A nanobody against a bacterial DUF1834 family protein

The nanobody covers a patch of helical surface and a short acidic loop on its target, a bacterial DUF1834 family protein, or possibly one domain of it. All structures and binding outcomes here come from computer prediction rather than measurement.

Target sequence: MKKRDDIQRICASLRDVVNPLFEGEAKVYYGPEIAKSKEPEVLRLRRQRAHFYWVAVPLGSFSFWELHAGAVVNPDTLRVRLGIHCLASARPACEAFESLKTLCRAQGLEAYYSEAAGESQYVSSEYLAEGPEAVRSIAAGLYKLYDLATKSLFVA

Starting nanobody: DVQLVESGGGVVQPGGSLRLSCVASGYPVSEFVLGWYRQAPGKEREKVAHIFGSGRTSYADSAKGRFTISRDESKNTVYLQMNSLRPEDTAAYYCRAVPTNTAYLYWGQGTLVTVSS

Predicted structure:
């Protein structure tokens, strides 16, 4: 059985379970669909050999390309990590991301930096995505991360 | 186990008001993503309004300015206040809940709203 087919199945299952959690609040981005785009950012990522095995939601008033929370499949281990990814150098997004890193660290979560992307990530949890219950747990974890981040960004 | 019981439907004249209730069990209502959906005869079920764990709300365009979703945590209940009702609001209204801890999707049995002169 091809490892790529397993990764795609995990991604599709995540999308289907994640959609109801965010319906009406945030757009859910599905990495395999985004990978088909001809937008310059996608073409650049493909040239850098970035993979698109993820489901993600934008945070606060930022665009997806500025700041998002994601469930990302590790193509080697098939584990799924939950994290926050900042792609922008713009000051408001950078400041929001630094605040979220502090909050995540206070929750006992570990920061992770991707050298290949030149971007910062913060990994909150890793999961083994075996079966429907595990997929639902990952989706619930993504929502909790989103909700935590959103409350932090909108506190008066 | 989660159960959702809707009530408050009925027959009302155009321009009237109704308040729908959805009593939830199994989790505090603040731990659900809750929404109201409606389905007119022969049509697909459509989104009306959502309330999220944070208390933030979202509305379909057809509901904005007329409907208000809210919750009462002490009664574990979510409400849909419907004002300025129109004949096209006639439908079965369903409560949908997704507990944020489990991501299971639950539906109520529905409550009928009829708006007629």
């Amino acid at each position: 059985m091809k490892k790529r087919d397993d990764i795609q199945r995990i991604c599709a299952s995540l999308r289907d379970v994640v959609n109801p959690l965010f319906e009406g609040e945030a757009k859910v981005y599905y990495g395999p669909e985004i990978a088909k785009s001809k937008e310059p950012e996608v073409l650049r990522l493909r040239r850098q050999r970035a993979h698109f095995y993820w489901v993600a939601v934008p945070l606060g008033s930022f665009s997806f390309w500025e700041l998002h929370a994601g469930a990302v499949v590790n193509p080697d281990t098939l584990r799924v990590r939950l994290g926050i990814h900042c792609l922008a150098s713009a000051r408001p997004a950078c400041e929001a991301f630094e605040s979220l890193k502090t909050l995540c660290r206070a929750q006992g979560l570990e920061a992770y930096y991707s050298e290949a992307a030149g971007e910062s990530q913060y990994v909150s949890s890793e999961y083994l995505a075996e079966g429907p219950e595990a997929v639902r747990s990952i989706a619930a974890g993504l929502y909790k991360l989103y909700d935590l981040a959103t409350k932090s960004l909108f506190v008066a | 186990d989660v159960q959702l019981v809707e009530s408050g439907g009925g027959v009302v004249q155009p321009g009237g008001s109704l308040r729908l209730s959805c009593v939830a069990s199994g989790y505090p209502v603040s731990e659900f993503v809750l929404g109201w959906y409606r389905q007119a005869p022969g049509k697909e079920r459509e989104k009306v309004a959502h309330i999220f764990g944070s208390g933030r709300t979202s509305y379909a365009d057809s509901a904005k300015g007329r409907f208000t979703i809210s919750r009462d945590e002490s009664k574990n209940t979510v409400y849909l206040q419907m004002n300025s009702l129109r004949p096209e609001d006639t439908a079965a209204y369903y409560c949908r809940a997704v507990p944020t801890n489990t991501a299971y999707l639950y539906w109520g049995q529905g409550t009928l709203v009829t708006v007629s002169s």

Numbering runs sequentially along each chain, not by an antibody scheme. At the start, the binder's CDR3 loop lies against target Pro20, Leu21, Arg136 and Tyr143, while its CDR2 loop meets target Glu23, Gly24 and Glu25. Every change is in the binder, and each mutant is built on and compared with the running best, initially the starting nanobody.

If we introduce Phe52→Tyr/Tyr104→Gly, should we expect the binder to improve? No, expect a steep decline. Phe52 in CDR2 rests on target Gly24 and Glu25, and Tyr104 in CDR3 on target Arg136. The mutant has no reliable placement, so its contacts cannot show whether the added hydroxyl or the lost side chain is responsible.

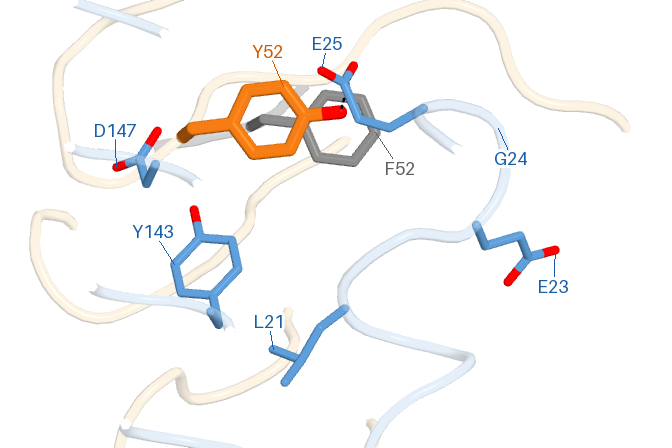
Phe52→Tyr near target Glu23, Gly24 and Glu25, with the old side chain gray, the new one orange and target residues blue. These views use one predicted model apiece and draw its polar contacts as dashes; the description keeps to bonds found in a majority of the models.

Does Phe52→Trp/Ala103→Asp reduce predicted affinity? Yes, sharply, and no dependable binding mode emerges. Tryptophan may crowd the target loop. In CDR3, Ala103 touches target Leu21 and Arg136, and although aspartate could pair with the arginine, it also puts a charge beside the leucine.

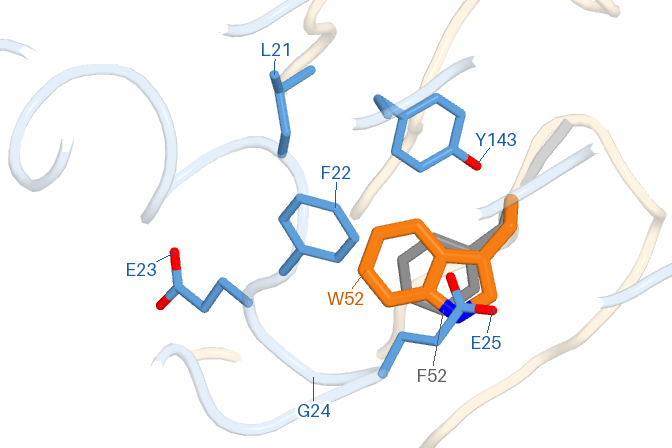
Phe52→Trp, overlaid on the earlier pose, near target Glu23, Gly24 and Glu25.

What effect does Phe52→Gly/Tyr104→Leu have on affinity? Predicted affinity increases, and this mutant becomes the running best. Gly52 only grazes target Glu25, while Leu104 keeps the contact with target Arg136. Binder Ser54 gains hydrogen bonds to Glu25 and Thr100 reaches target Leu21, though Ser58 loses its hydrogen bond to target Gly24 and Val33 leaves target Tyr143. Removing the ring may let CDR2 settle against the acidic loop, but neither change is tested alone.

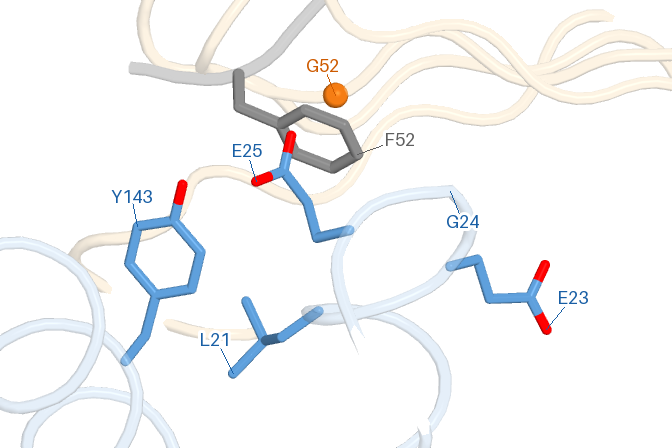
Phe52→Gly near target Glu23, Gly24 and Glu25.

Does Ser58→Thr/Thr100→Met weaken or strengthen binding? It is predicted to weaken it. Thr58 in CDR2 hydrogen-bonds to the backbone of target Gly24, which serine only brushes. Met100 in CDR3 keeps threonine's contact with target Tyr143 but not with Leu21. Binder Lys47 loses a salt bridge to target Glu23, and Ser54 its hydrogen bonds to Glu25, losses that may outweigh the gains.

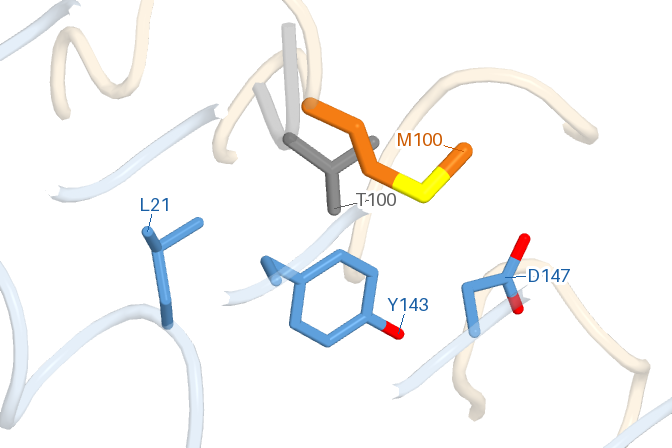
Thr100→Met near target Leu21, Tyr143 and Asp147.

Should we expect an improvement from Thr100→Pro/Ala103→Val? No, expect a large decline, with no clear docking position. Both original residues touch target Leu21. Proline restricts the backbone and valine adds a branch close to it, so either could distort this stretch of CDR3.

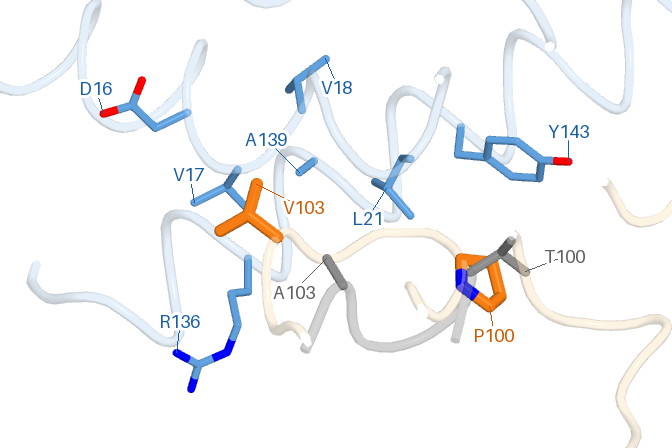
Thr100→Pro/Ala103→Val, overlaid on the earlier pose, near target Leu21, Arg136 and Tyr143.

Does Val98→Phe/Asn101→Tyr lower the binder's affinity? Yes, the prediction falls a long way, and the model cannot place the mutant with confidence. Val98 sits against target Leu21, while Asn101 just skims target Ala140. Two aromatic rings may be more than this part of CDR3 can accommodate.

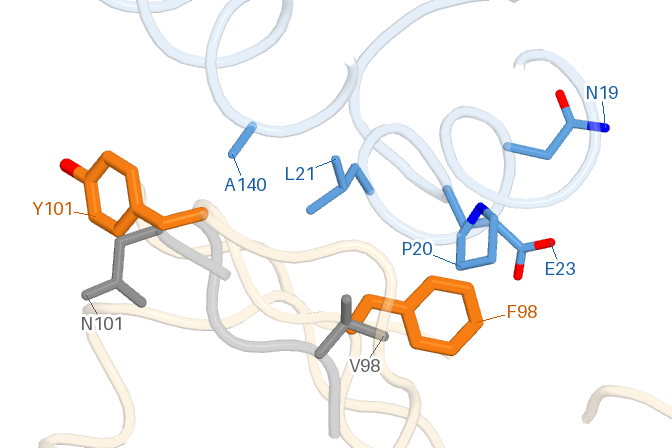
Val98→Phe/Asn101→Tyr, overlaid on the earlier pose, near target Pro20, Leu21 and Ala140.

How does Val33→Phe/Asn101→Arg affect affinity? Predicted affinity decreases greatly, and the pose becomes uncertain. Val33 in CDR1 touches target Leu21 in the running best, and a ring may not fit there. Arginine also brings a long, charged side chain near target Ala140.

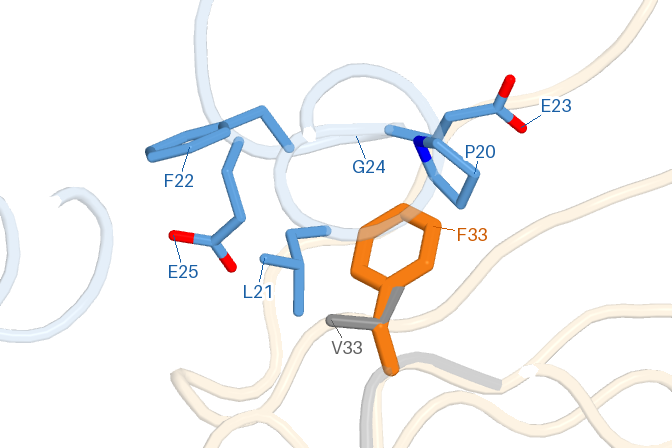
Val33→Phe, overlaid on the earlier pose, near target Pro20, Leu21 and Glu23.

Is binding weaker or stronger with Gly52→Asp/Gly53→Thr? It is predicted to be much weaker, with no trustworthy pose. Both CDR2 glycines lie just within reach of target Glu25, and Gly53 also skims target Tyr143. Aspartate could repel the glutamate, and both replacements take up room and limit backbone freedom.

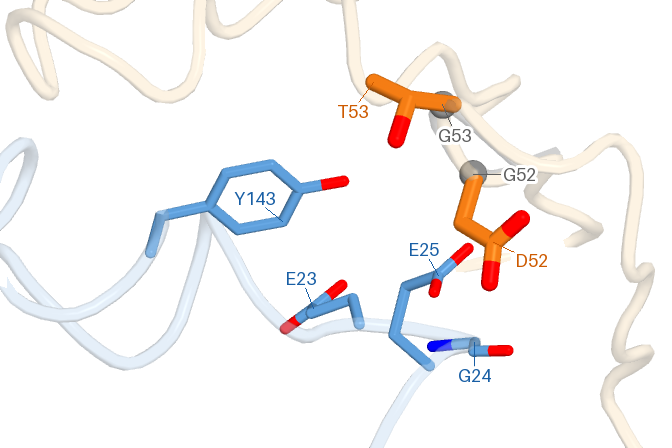
Gly52→Asp/Gly53→Thr, overlaid on the earlier pose, near target Glu25 and Tyr143.

If we introduce Val98→Ile/Thr100→Met, should the binder improve? Yes, improvement is expected, and both changes join the running best. Ile98 covers target Pro20 as well as Leu21, while Met100 lies on target Tyr143 and gives up Leu21. Binder Val33 returns to Tyr143, and His50 gains hydrogen bonds to target Glu25 and the Glu23 backbone, although Lys47 loses its salt bridge. Met100 also appears in the weaker mutant with Thr58, so its partner matters. Isoleucine's extra carbon plausibly suits this nonpolar patch.

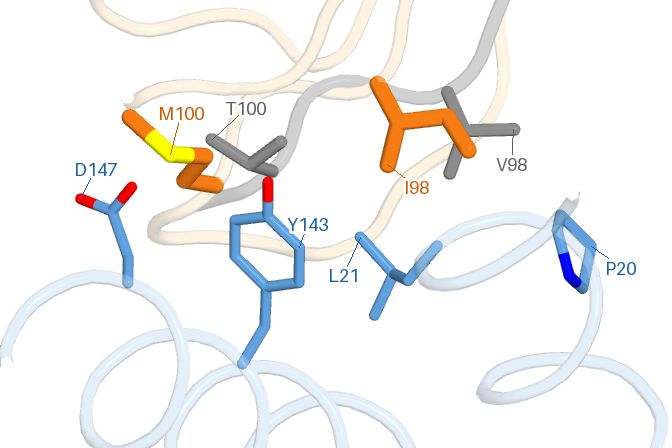
Val98→Ile/Thr100→Met near target Pro20, Leu21 and Tyr143.

Does Ser54→Asn/Ser58→Thr reduce affinity for the target? Yes, a reduction is predicted. In the running best, Ser54 in CDR2 makes a backbone hydrogen bond to target Asp147 and touches Thr150 and Lys151. Asn54 keeps the bond and Lys151 but loses Thr150, perhaps fitting the helix less closely. Thr58 simply repeats the contacts that Ser58 now makes with target Gly24.

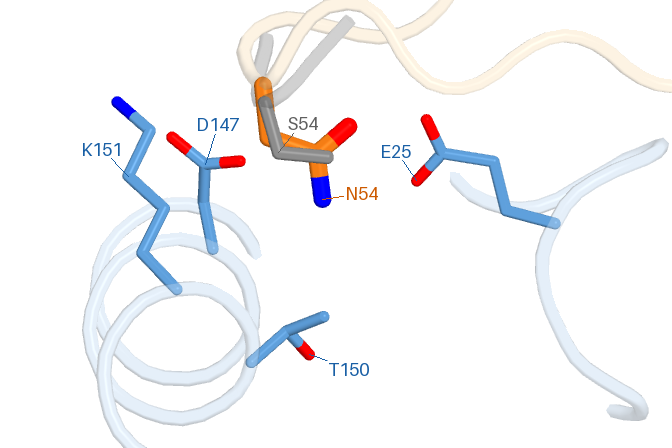
Ser54→Asn near target Asp147, Thr150 and Lys151.

What does Ser54→Asn/Leu105→Gln do to affinity? Predicted affinity drops steeply, and no credible complex results. Leu105 in CDR3 rests on target Pro20, whose ring suits a hydrocarbon better than a polar amide. Since Asn54 still allows a pose when paired with Thr58, Gln105 is the likelier cause, though it is not isolated.

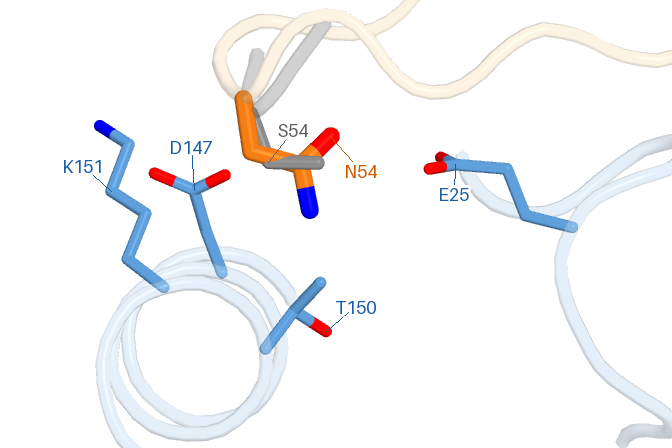
Ser54→Asn, overlaid on the earlier pose, near target Asp147, Thr150 and Lys151.

Does Ser58→Lys/Ile98→Thr loosen or tighten binding? It loosens it greatly in the prediction, leaving the pose unresolved. Lysine might seem suited to an acidic loop, but it replaces the short hydroxyl side chain that bonds to the backbone of target Gly24. Threonine offers target Pro20 and Leu21 less nonpolar surface than isoleucine does.

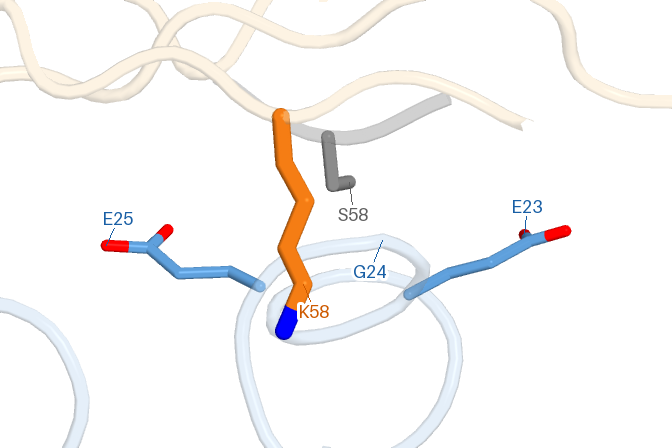
Ser58→Lys near target Glu23, Gly24 and Glu25.

Would we expect Arg96→Tyr/Ile98→Phe to improve the binder? No, expect a severe decline and no settled placement. Arg96 in CDR3 forms a salt bridge with target Glu23 and a hydrogen bond to the Pro20 backbone, and tyrosine cannot supply that charge. Phenylalanine at 98 again accompanies a large drop, suggesting limited room beside target Leu21.

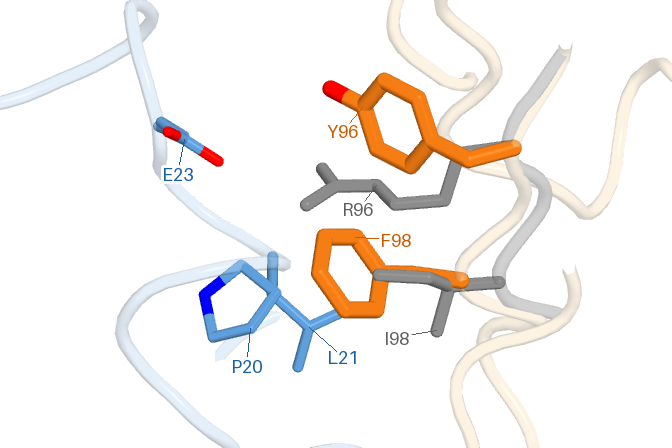
Arg96→Tyr/Ile98→Phe, overlaid on the earlier pose, near target Pro20, Leu21 and Glu23.

Does Gly53→Asn/Leu104→Ser cost affinity? Yes, the predicted affinity is lower. Asn53 preserves glycine's backbone hydrogen bond to target Tyr143 and adds contact with Tyr143 and Asp147. Ser104, however, hardly reaches target Arg136, whose long side chain gives leucine a surface to lie on. That loss may outweigh the added contact, or position 53 may need glycine's flexibility.

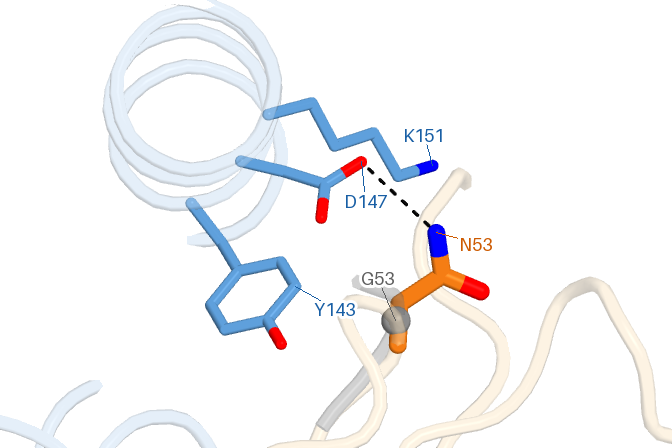
Gly53→Asn near target Tyr143, Asp147 and Lys151.

What is the effect of Gly53→Arg/Ser58→Thr on affinity? A large decrease is predicted. Arg53 keeps the backbone bond to target Tyr143 and adds a salt bridge to Asp147, while Thr58 retains the hold on target Gly24. But binder Ser54 loses its bond to Asp147 and its contact with Thr150, and His50 loses its bond to target Glu25. The new salt bridge seems to come at the expense of its neighbours.

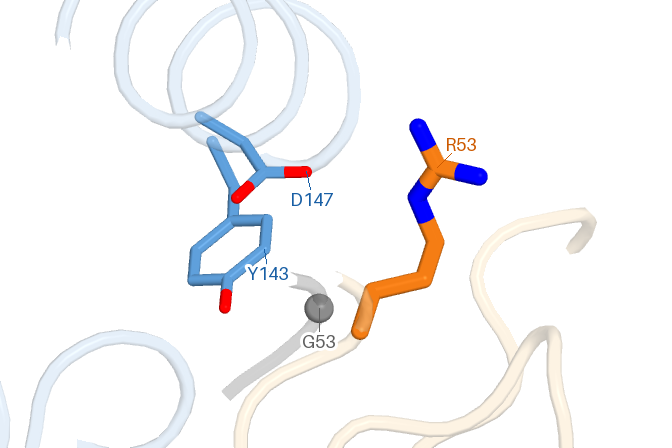
Gly53→Arg near target Tyr143 and Asp147.

Does Ser54→Gln/Leu105→Phe strengthen or weaken binding? It is predicted to weaken it greatly, and no convincing pose is found. Both changes enlarge side chains that already touch the target, Ser54 at Thr150 and Lys151, and Leu105 at Pro20. Crowding at either site is a possible explanation.

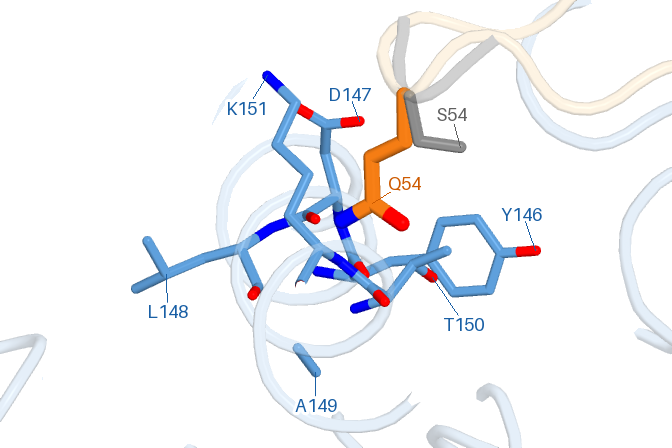
Ser54→Gln, overlaid on the earlier pose, near target Asp147, Thr150 and Lys151.

If we introduce Ser58→Thr/Arg96→Leu, should we expect a better binder? No, expect a much poorer one. Leu96 scarcely meets target Pro20 and loses arginine's hydrogen bond and its salt bridge to Glu23. Thr58 still touches target Gly24 but no longer bonds to it. Binder Tyr37 and His50 also lose their hydrogen bonds to the acidic loop, despite a restored Lys47 salt bridge. Arg96 therefore appears to help organize this polar network.

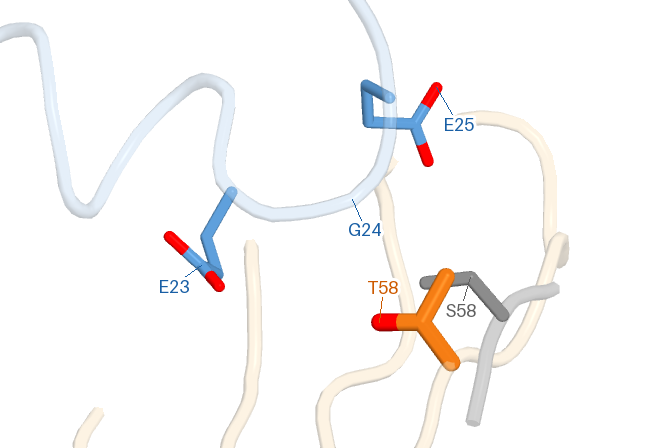
Ser58→Thr near target Glu23, Gly24 and Glu25.

The best design overall carries Phe52→Gly/Val98→Ile/Thr100→Met/Tyr104→Leu. It is predicted to bind far better than the starting nanobody, although its modelled interface is only moderately confident.

Final nanobody: DVQLVESGGGVVQPGGSLRLSCVASGYPVSEFVLGWYRQAPGKEREKVAHIGGSGRTSYADSAKGRFTISRDESKNTVYLQMNSLRPEDTAAYYCRAIPMNTALLYWGQGTLVTVSS

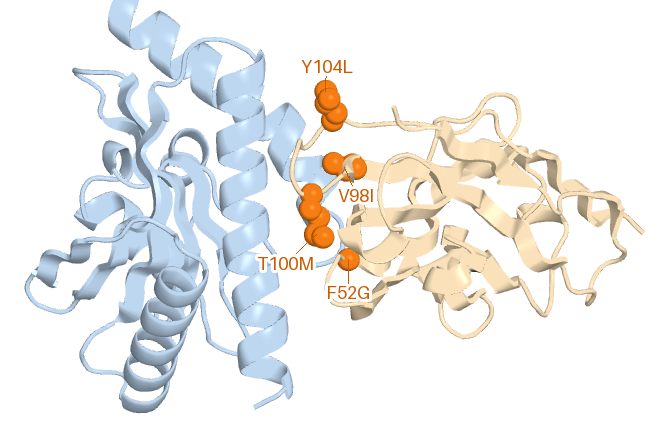
The whole final complex, with the target pale blue, the binder pale orange and side chains that differ from the start as orange spheres.

The predictions favor polar partners for the target's acidic loop. Binder Arg96 pairs with Glu23, Tyr37 and His50 add hydrogen bonds to the loop, and Ser58 bonds to the Gly24 backbone. Beside target Tyr143, Asp147, Thr150 and Lys151, they favor a compact CDR2 with Gly52, Gly53 and Ser54, the latter two bonding through their backbones.

Elsewhere they favor nonpolar side chains of moderate size: binder Ile98 and Leu105 over target Pro20, with Ile98 also covering Leu21, Val33 and Met100 on target Tyr143, and Ala103 and Leu104 along target Arg136.

Because changes come in pairs, individual blame remains uncertain. Still, the predictions argue against replacing Arg96, enlarging the small CDR2 residues, including Ser58, adding aromatic rings around target Pro20 and Leu21, or making the contacts at binder positions 98, 103, 104 and 105 polar. An added contact, even a salt bridge, does not by itself signal better predicted binding when neighbouring hydrogen bonds are lost.